Designing a nanobody against archaeal Rpo5

The starting design is a nanobody that rests all three CDR loops on Rpo5, a subunit of archaeal DNA-directed RNA polymerase. Every structure here is predicted, and every verdict on binding is computed from those structures, not measured.

Target: MSEEPETVQVFNVLNHELVPVHEVLDEDEAKALMARYGVKEDQLPKIQVADPAARAAGARPGDIIRVVRMSPTAGKAVAYRFVVEY

Starting nanobody: QVQLVESGGGVVQAGGSLRLSCAASGSTISGKRLAWYRQAPGNVRRLVAAIGRIFDRTNYEDSVRGRFTISRDNAENTVSLQMNSLKPEDTAIYYCNVATRIKGVGRYEDSWGQGTQVTVSS

Predicted starting complex, target first:
């Protein structure tokens, strides 16, 4: 019995349904992020405003999105993206 | 609720300049996304220029970049659009927009002005 087809099917369903949470930061959250890490806008990885996850979050160009991934094995992972048009 | 009143529209020759102003009342524009949109006859309303609420980063439609400048004045509670080197294709109704990101709602809530007509003759 091949474990790869069944394992891939299970992970594909879980990966498909475990889309990382995308949330637009409010002003206070963005200021706290910048102060804590000293990050400027040009140092943030970018996400397009047309990206489905950015659209679902109601983002507009110039927003910062917090991406939260919950993994059964790795726990919580947090990343930030700056929303751009292109 | 914020109420928005645009002014500064009119008729101008190609190559001319206009300055649109949008006075806000009922709430501050500080910390909010500000924008100007325009709508030509038979077309959808399209973004012209915006100021983001976090870094005050400006964005411009490609056709106006370098010609138009959006600015905010939090003390006067106004947003402005300086329009230089106007072209006939800039003819439209221009709308002021203020967008509030309300924590817990998960989206923007927009307020709109009534619009001001800009007509650029060749």
């Amino acid at each position: 019995m091949s474990e790869e087809p069944e394992t891939v099917q299970v992970f594909n369903v879980l990966n498909h349904e475990l889309v990382p949470v995308h949330e637009v930061l409010d002003e206070d959250e963005a200021k706290a992020l910048m102060a804590r890490y000293g990050v400027k806008e040009d140092q943030l990885p970018k996400i397009q405003v047309a990206d489905p996850a950015a659209r679902a979050a109601g983002a507009r160009p110039g927003d910062i999105i917090r991406v939260v991934r919950m993994s059964p094995t790795a726990g919580k992972a947090v990343a930030y993206r700056f929303v751009v048009e292109y | 609720q914020v109420q928005l009143v645009e002014s500064g529209g009119g008729v101008v020759q190609a190559g001319g300049s206009l300055r649109l102003s949008c006075a806000a009342s009922g709430s501050t524009i500080s910390g909010k996304r500000l924008a100007w949109y325009r709508q030509a006859p038979g077309n959808v309303r399209r973004l012209v220029a915006a100021i983001g609420r976090i870094f005050d980063r400006t964005n411009y439609e490609d056709s106006v970049r370098g010609r138009f400048t959006i600015s905010r004045d939090n003390a006067e509670n106004t947003v402005s659009l300086q329009m230089n080197s106007l072209k006939p294709e800039d003819t439209a109704i221009y709308y002021c927009n203020v967008a509030t990101r309300i924590k817990g709602v998960g989206r923007y809530e927009d307020s709109w002005g009534q619009g001001t007509q800009v007509t650029v003759s060749s």

Numbering is sequential along each chain. In the binder's CDR2, Arg53 and Arg57 form salt bridges with target Asp63 and Glu41, while Ile54 and Phe55 cover a largely hydrophobic patch. In CDR3, Lys103 pairs with target Asp26, Asp110 pairs with target Arg60, and Tyr108 lies against target Arg60 and Asp63.

What happens when Y108H puts a smaller ring in CDR3?

Result: The candidate is less likely to bind, by the model. Tyrosine both packs against the target and hydrogen-bonds to its Asp63. Histidine may be too short to do the same, though its predicted placement is too uncertain to tell.

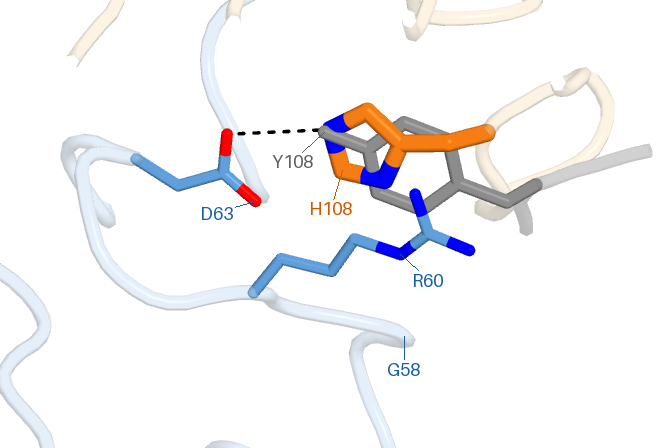
Y108H near target Gly58, Arg60 and Asp63, with the old side chain gray, the new one orange and target residues blue. Throughout, dashed lines are the polar contacts of just the one model drawn; some don't hold up in repeat predictions, and the text doesn't count them.

How does R57K, exchanging one positive residue for another in CDR2, fare?

Result: The modelled chance of binding is about the same, so arginine stays. Lysine reproduces both the salt bridge to target Glu41 and the contact with Phe82.

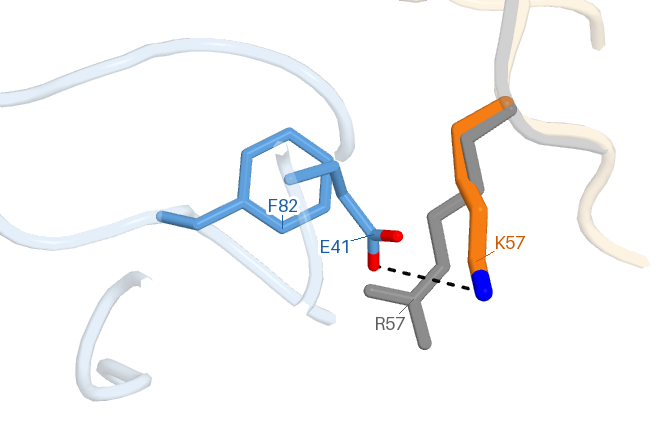
R57K beside target Glu41 and Phe82, with the old binder laid onto the new pose.

And the opposite exchange in CDR3, K103R?

Result: The model finds binding about equally likely, and lysine stays. Arginine retains the charge that pairs with target Asp26, but no reliable pose shows whether the bridge survives.

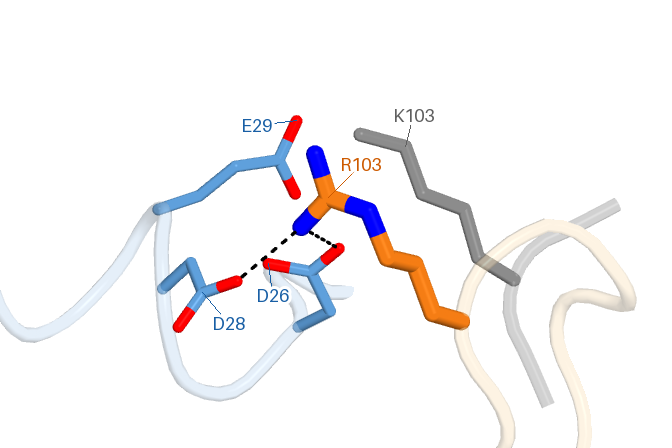
K103R near target Asp26, Asp28 and Glu29.

What if R57G removes a CDR2 side chain altogether?

Result: Predicted binding is about as likely as before, and the replacement is not kept. Glycine gives up the salt bridge but hydrogen-bonds to target Glu41 through its backbone. Neighbouring binder residues lose touch with target Ile64, while new contacts with target Pro61 and Glu85 may compensate.

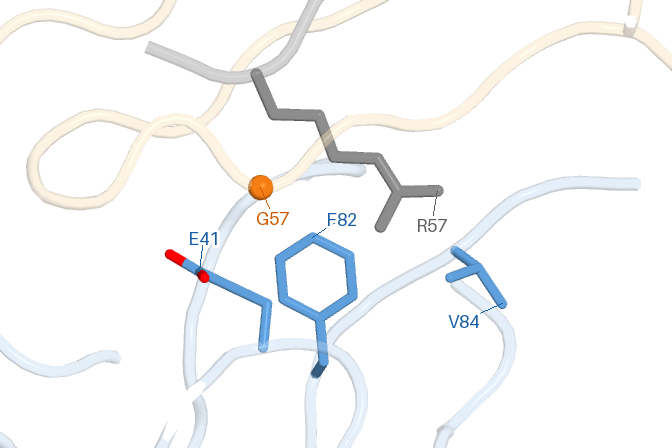
R57G with target Glu41, Phe82 and Val84.

What does N59I, a hydrophobic replacement in CDR2, do?

Result: This candidate is more likely to bind, by the model, and becomes the parent sequence, on which further replacements are made. Asparagine only grazes target Pro61, whereas isoleucine lies against Pro61, Gly62 and Phe82. Fuller coverage of this nonpolar surface probably helps, although binder Phe55 also shifts its contacts.

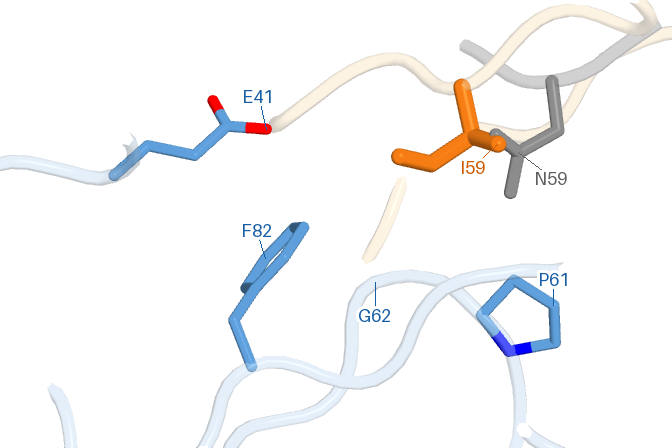
N59I with target Glu41, Pro61, Gly62 and Phe82.

On this parent sequence, what comes of the neutral replacement R57Q?

Result: The computed likelihood of binding holds level, so arginine remains. Here it rests against target Met34, Glu41 and Phe82 without a salt bridge. Glutamine keeps the Phe82 contact and hydrogen-bonds to the target's Gly62 backbone, apparently an even trade.

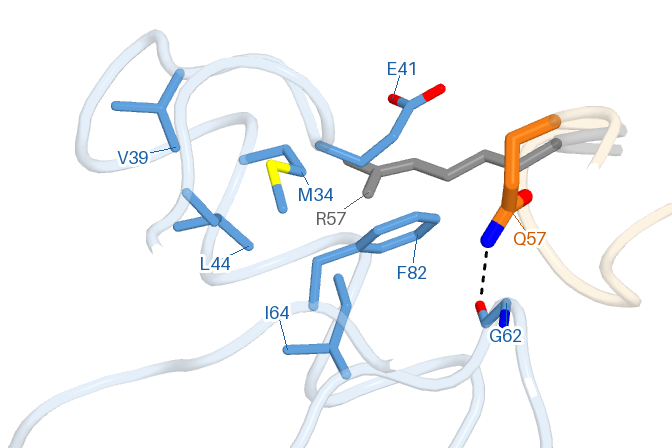
R57Q among target residues including Met34, Glu41, Gly62 and Phe82.

Suppose D110L trades a CDR3 acid for a hydrocarbon side chain of similar size: what follows?

Result: The model makes this candidate far less likely to bind. Leucine cannot form aspartate's salt bridge with target Arg60, and no dependable pose emerges. That charge pair appears to be an anchor.

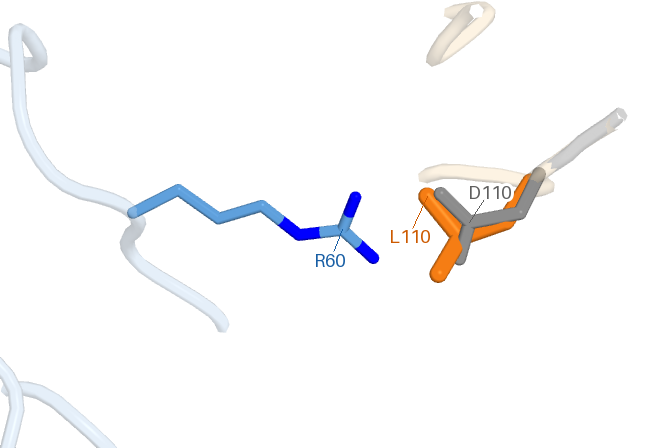
D110L beside target Arg60, with the variant laid onto the earlier design's pose.

How does R53M/F55Q/Y108I, spanning CDR2 and CDR3, compare?

Result: Binding is far less likely, by the model, and the pose is uncertain. The replacements remove the groups through which binder Arg53 and Tyr108 bond to target Asp63, along with the ring lying on target Ala30, Lys31 and Met34. The blame cannot be divided among them.

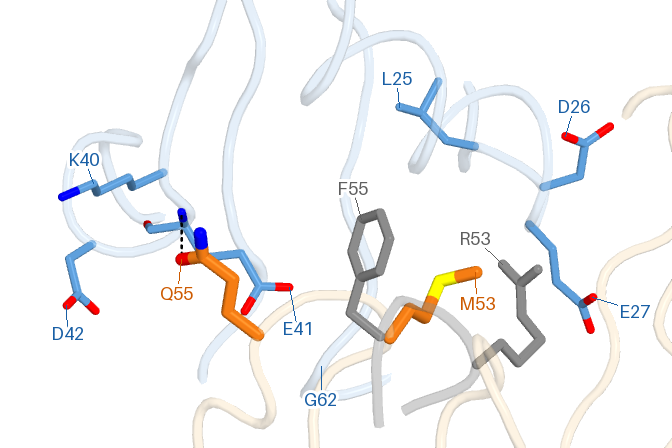
R53M/F55Q near target residues including Leu25, Asp26 and Glu41.

What difference does a methyl group make in CDR3, with G106A?

Result: The candidate is about as likely to bind in the model, and glycine stays. Glycine brushes target Ala57 and Gly58. Alanine meets Ala57 more fully, but binder Ile59 loses contact with target Gly62.

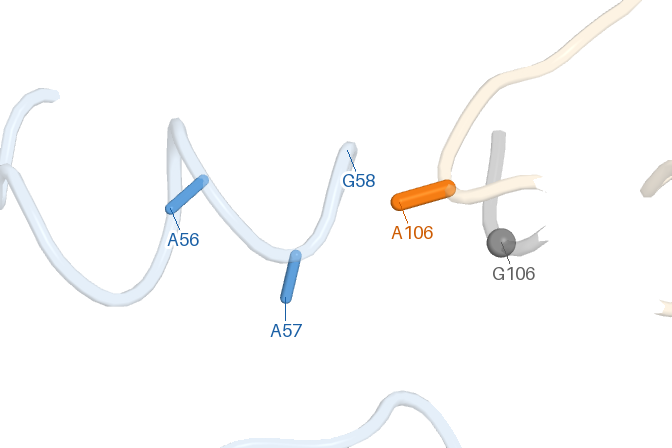
G106A with target Ala56, Ala57 and Gly58.

Where does F55L/A99K/R101Q leave the design?

Result: It is predicted to be far less likely to bind, with no trustworthy pose. In the parent sequence, Phe55 covers a target helix, Arg101 hydrogen-bonds to the backbone of target Ala57 and Gly58, and Ala99 just reaches target Arg60. Lysine at 99 might repel that arginine, but no replacement is tested alone.

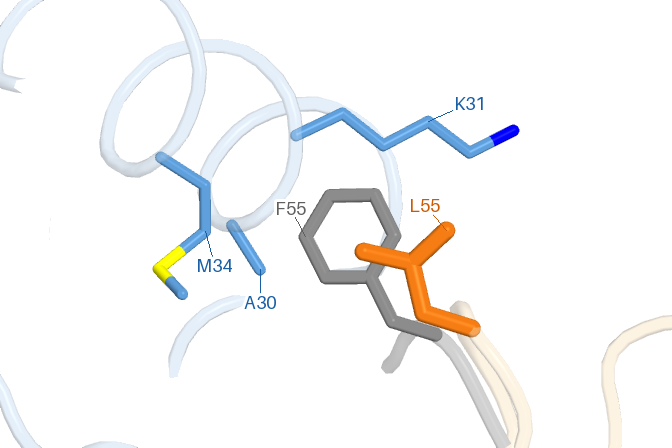
F55L with target Ala30, Lys31 and Met34, the variant laid onto the earlier design's pose.

What about R57T/R101Y/G106R, which removes two arginines and introduces another?

Result: By the model, this candidate is more likely to bind, and all three replacements enter the parent sequence. Binder Thr57 hydrogen-bonds to target Glu41. Tyr101 lies on target Val24 and Gly58 and preserves the bond to the Ala57 backbone. Arg106 reaches the backbone of target His22 and Ala56, which glycine does not. That added reach may help, but the credit belongs to the set.

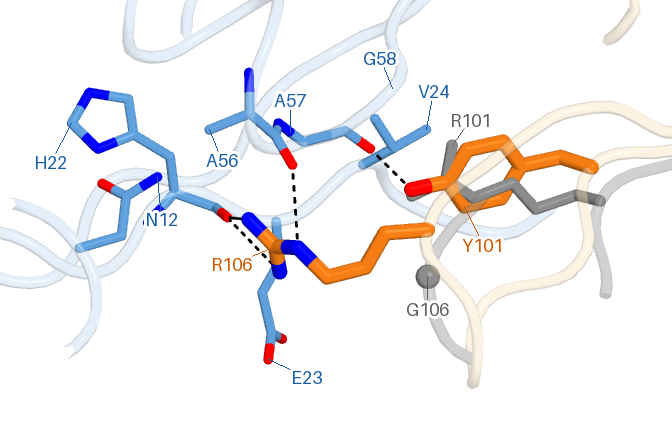
R101Y/G106R with target residues including His22, Val24, Ala56, Ala57 and Gly58.

What do the larger side chains of S30H/G31Q/Y108W bring?

Result: Modelled binding becomes far less likely, and the nanobody cannot be placed reliably. Ser30 and Gly31 in CDR1 have no consistent target contact, so suspicion falls on position 108, where tryptophan lacks tyrosine's hydroxyl for bonding to target Asp63. This fits Y108H, though the CDR1 replacements may contribute.

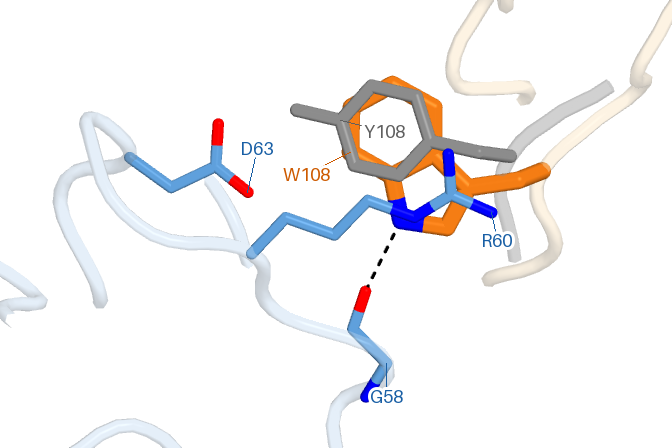
Y108W near target Gly58, Arg60 and Asp63.

How does the interface respond to R33Y in CDR1?

Result: The model rates it more likely to bind, and it is carried forward. Binder Arg33 holds a positive charge close to target Arg60. Tyrosine keeps that packing, extends it to target Pro61 and presumably relieves the repulsion. CDR3 contacts also rearrange, with Lys103 gaining a salt bridge to target Asp28.

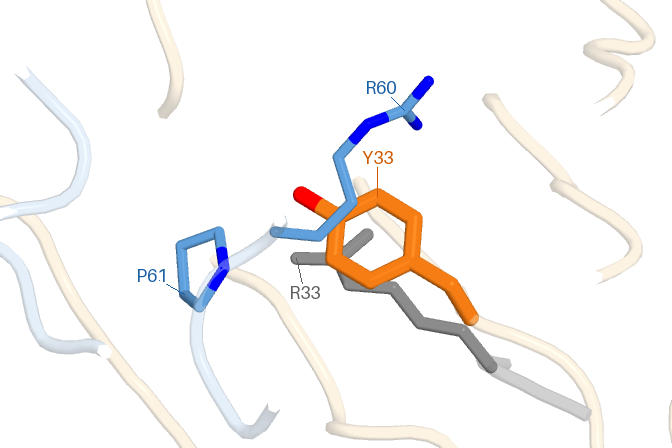
R33Y beside target Arg60 and Pro61.

What happens when Y101P constrains the CDR3 backbone?

Result: The candidate is less likely to bind, according to the model. Tyr101 now lies along target Val24, Leu25 and Asp26, hydrogen-bonding to the backbone there. Proline makes no lasting contact, and binder Lys103 loses its bridge to target Asp28, suggesting that the loop is disturbed too.

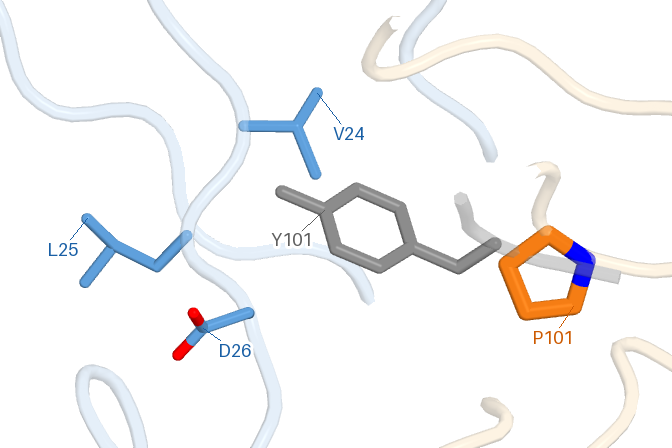
Y101P with target Val24, Leu25 and Asp26.

And K103H, which puts a mostly neutral ring in that loop?

Result: The predicted chance of binding is essentially unchanged, so lysine remains. Histidine still touches target Asp26 but forms neither salt bridge, to Asp26 or Asp28. Those bridges may add little, perhaps because water competes for the charges.

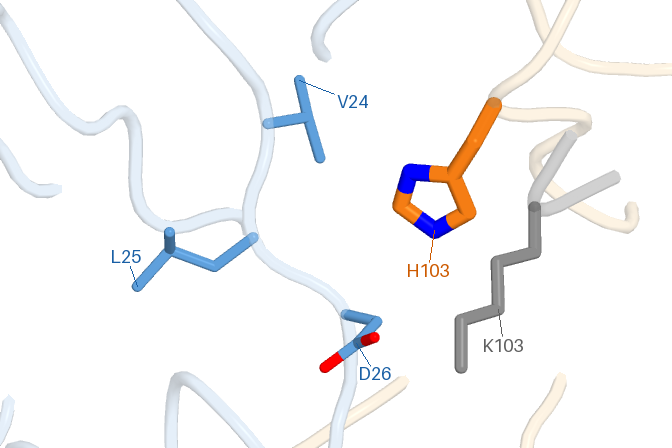
K103H near target Val24, Leu25 and Asp26, with the old binder laid onto the new pose.

Back in CDR2, how does I59H compare?

Result: Binding is more likely, by the model, and histidine joins the parent sequence. Isoleucine by now touches only target Pro61. Histidine also covers target Gly62, Phe82 and Val84 and hydrogen-bonds to the Gly62 backbone, while framework Arg65 gains a bond to the backbone of target Tyr86. Fit seems to matter more here than hydrophobicity alone.

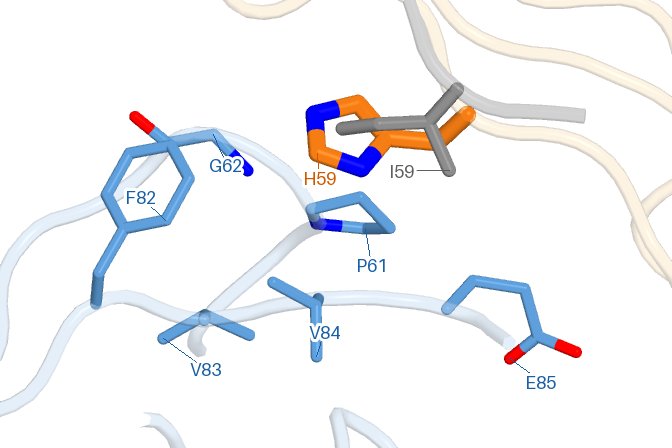
I59H with target residues including Pro61, Gly62, Phe82 and Val84.

What follows from shortening a CDR3 side chain with K103S?

Result: The model sees binding as about equally likely, and the parent sequence stands. Serine retains contact with target Asp26 without lysine's salt bridges, again suggesting that they are dispensable.

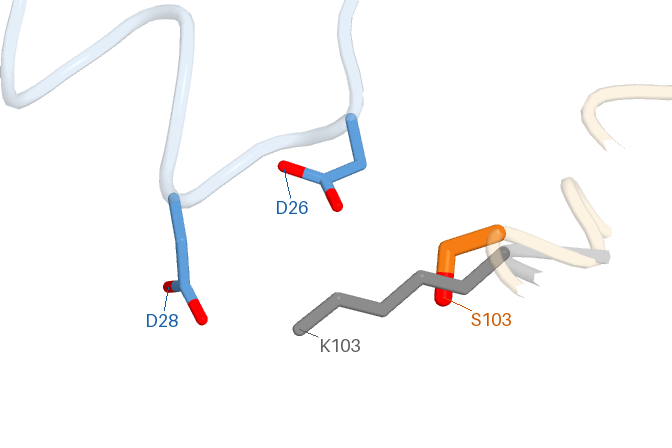
K103S beside target Asp26 and Asp28.

The best design carries R33Y/R57T/N59H/R101Y/G106R. By the model, it is far more likely to bind than the starting nanobody, and its interface is predicted with confidence.

Final nanobody: QVQLVESGGGVVQAGGSLRLSCAASGSTISGKYLAWYRQAPGNVRRLVAAIGRIFDTTHYEDSVRGRFTISRDNAENTVSLQMNSLKPEDTAIYYCNVATYIKGVRRYEDSWGQGTQVTVSS

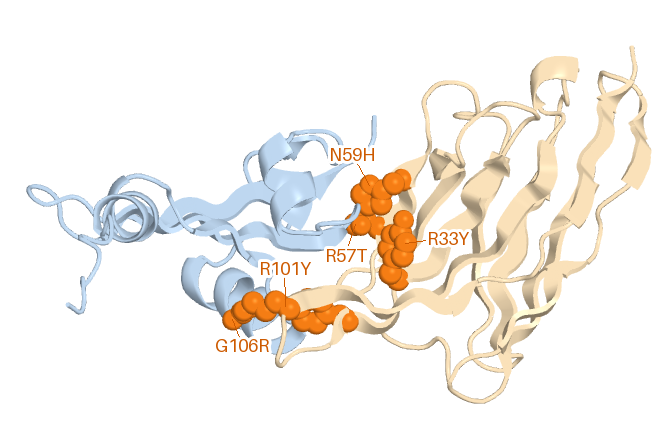
The whole final complex, with the target pale blue, the binder pale orange and side chains that differ from the start as orange spheres.

What, then, does Rpo5 want from a binder? The predictions favor an interface built around target Arg60 and Asp63. Arg60 is best met by an acid at binder position 110 and an uncharged aromatic at 33. Asp63 takes a hydrogen bond from binder Tyr108 and a salt bridge from Arg53, although Arg53 is never tested alone.

Around this centre, the predictions favor rings that both pack and hydrogen-bond to the target backbone: histidine at binder position 59 against Gly62, and tyrosine at 101 along Val24 to Asp26. Binder Ile54 and Phe55 supply hydrophobic packing, and Arg106 ends up paired with target Glu23 and Glu29, though their separate contributions are unknown. Binder positions 57 and 103 tolerate varied side chains, so a salt bridge in a structure need not be an important one.

The predictions argue against removing the acid at 110, replacing Tyr108 even with another aromatic, putting proline at 101 and, probably, placing positive charge beside target Arg60.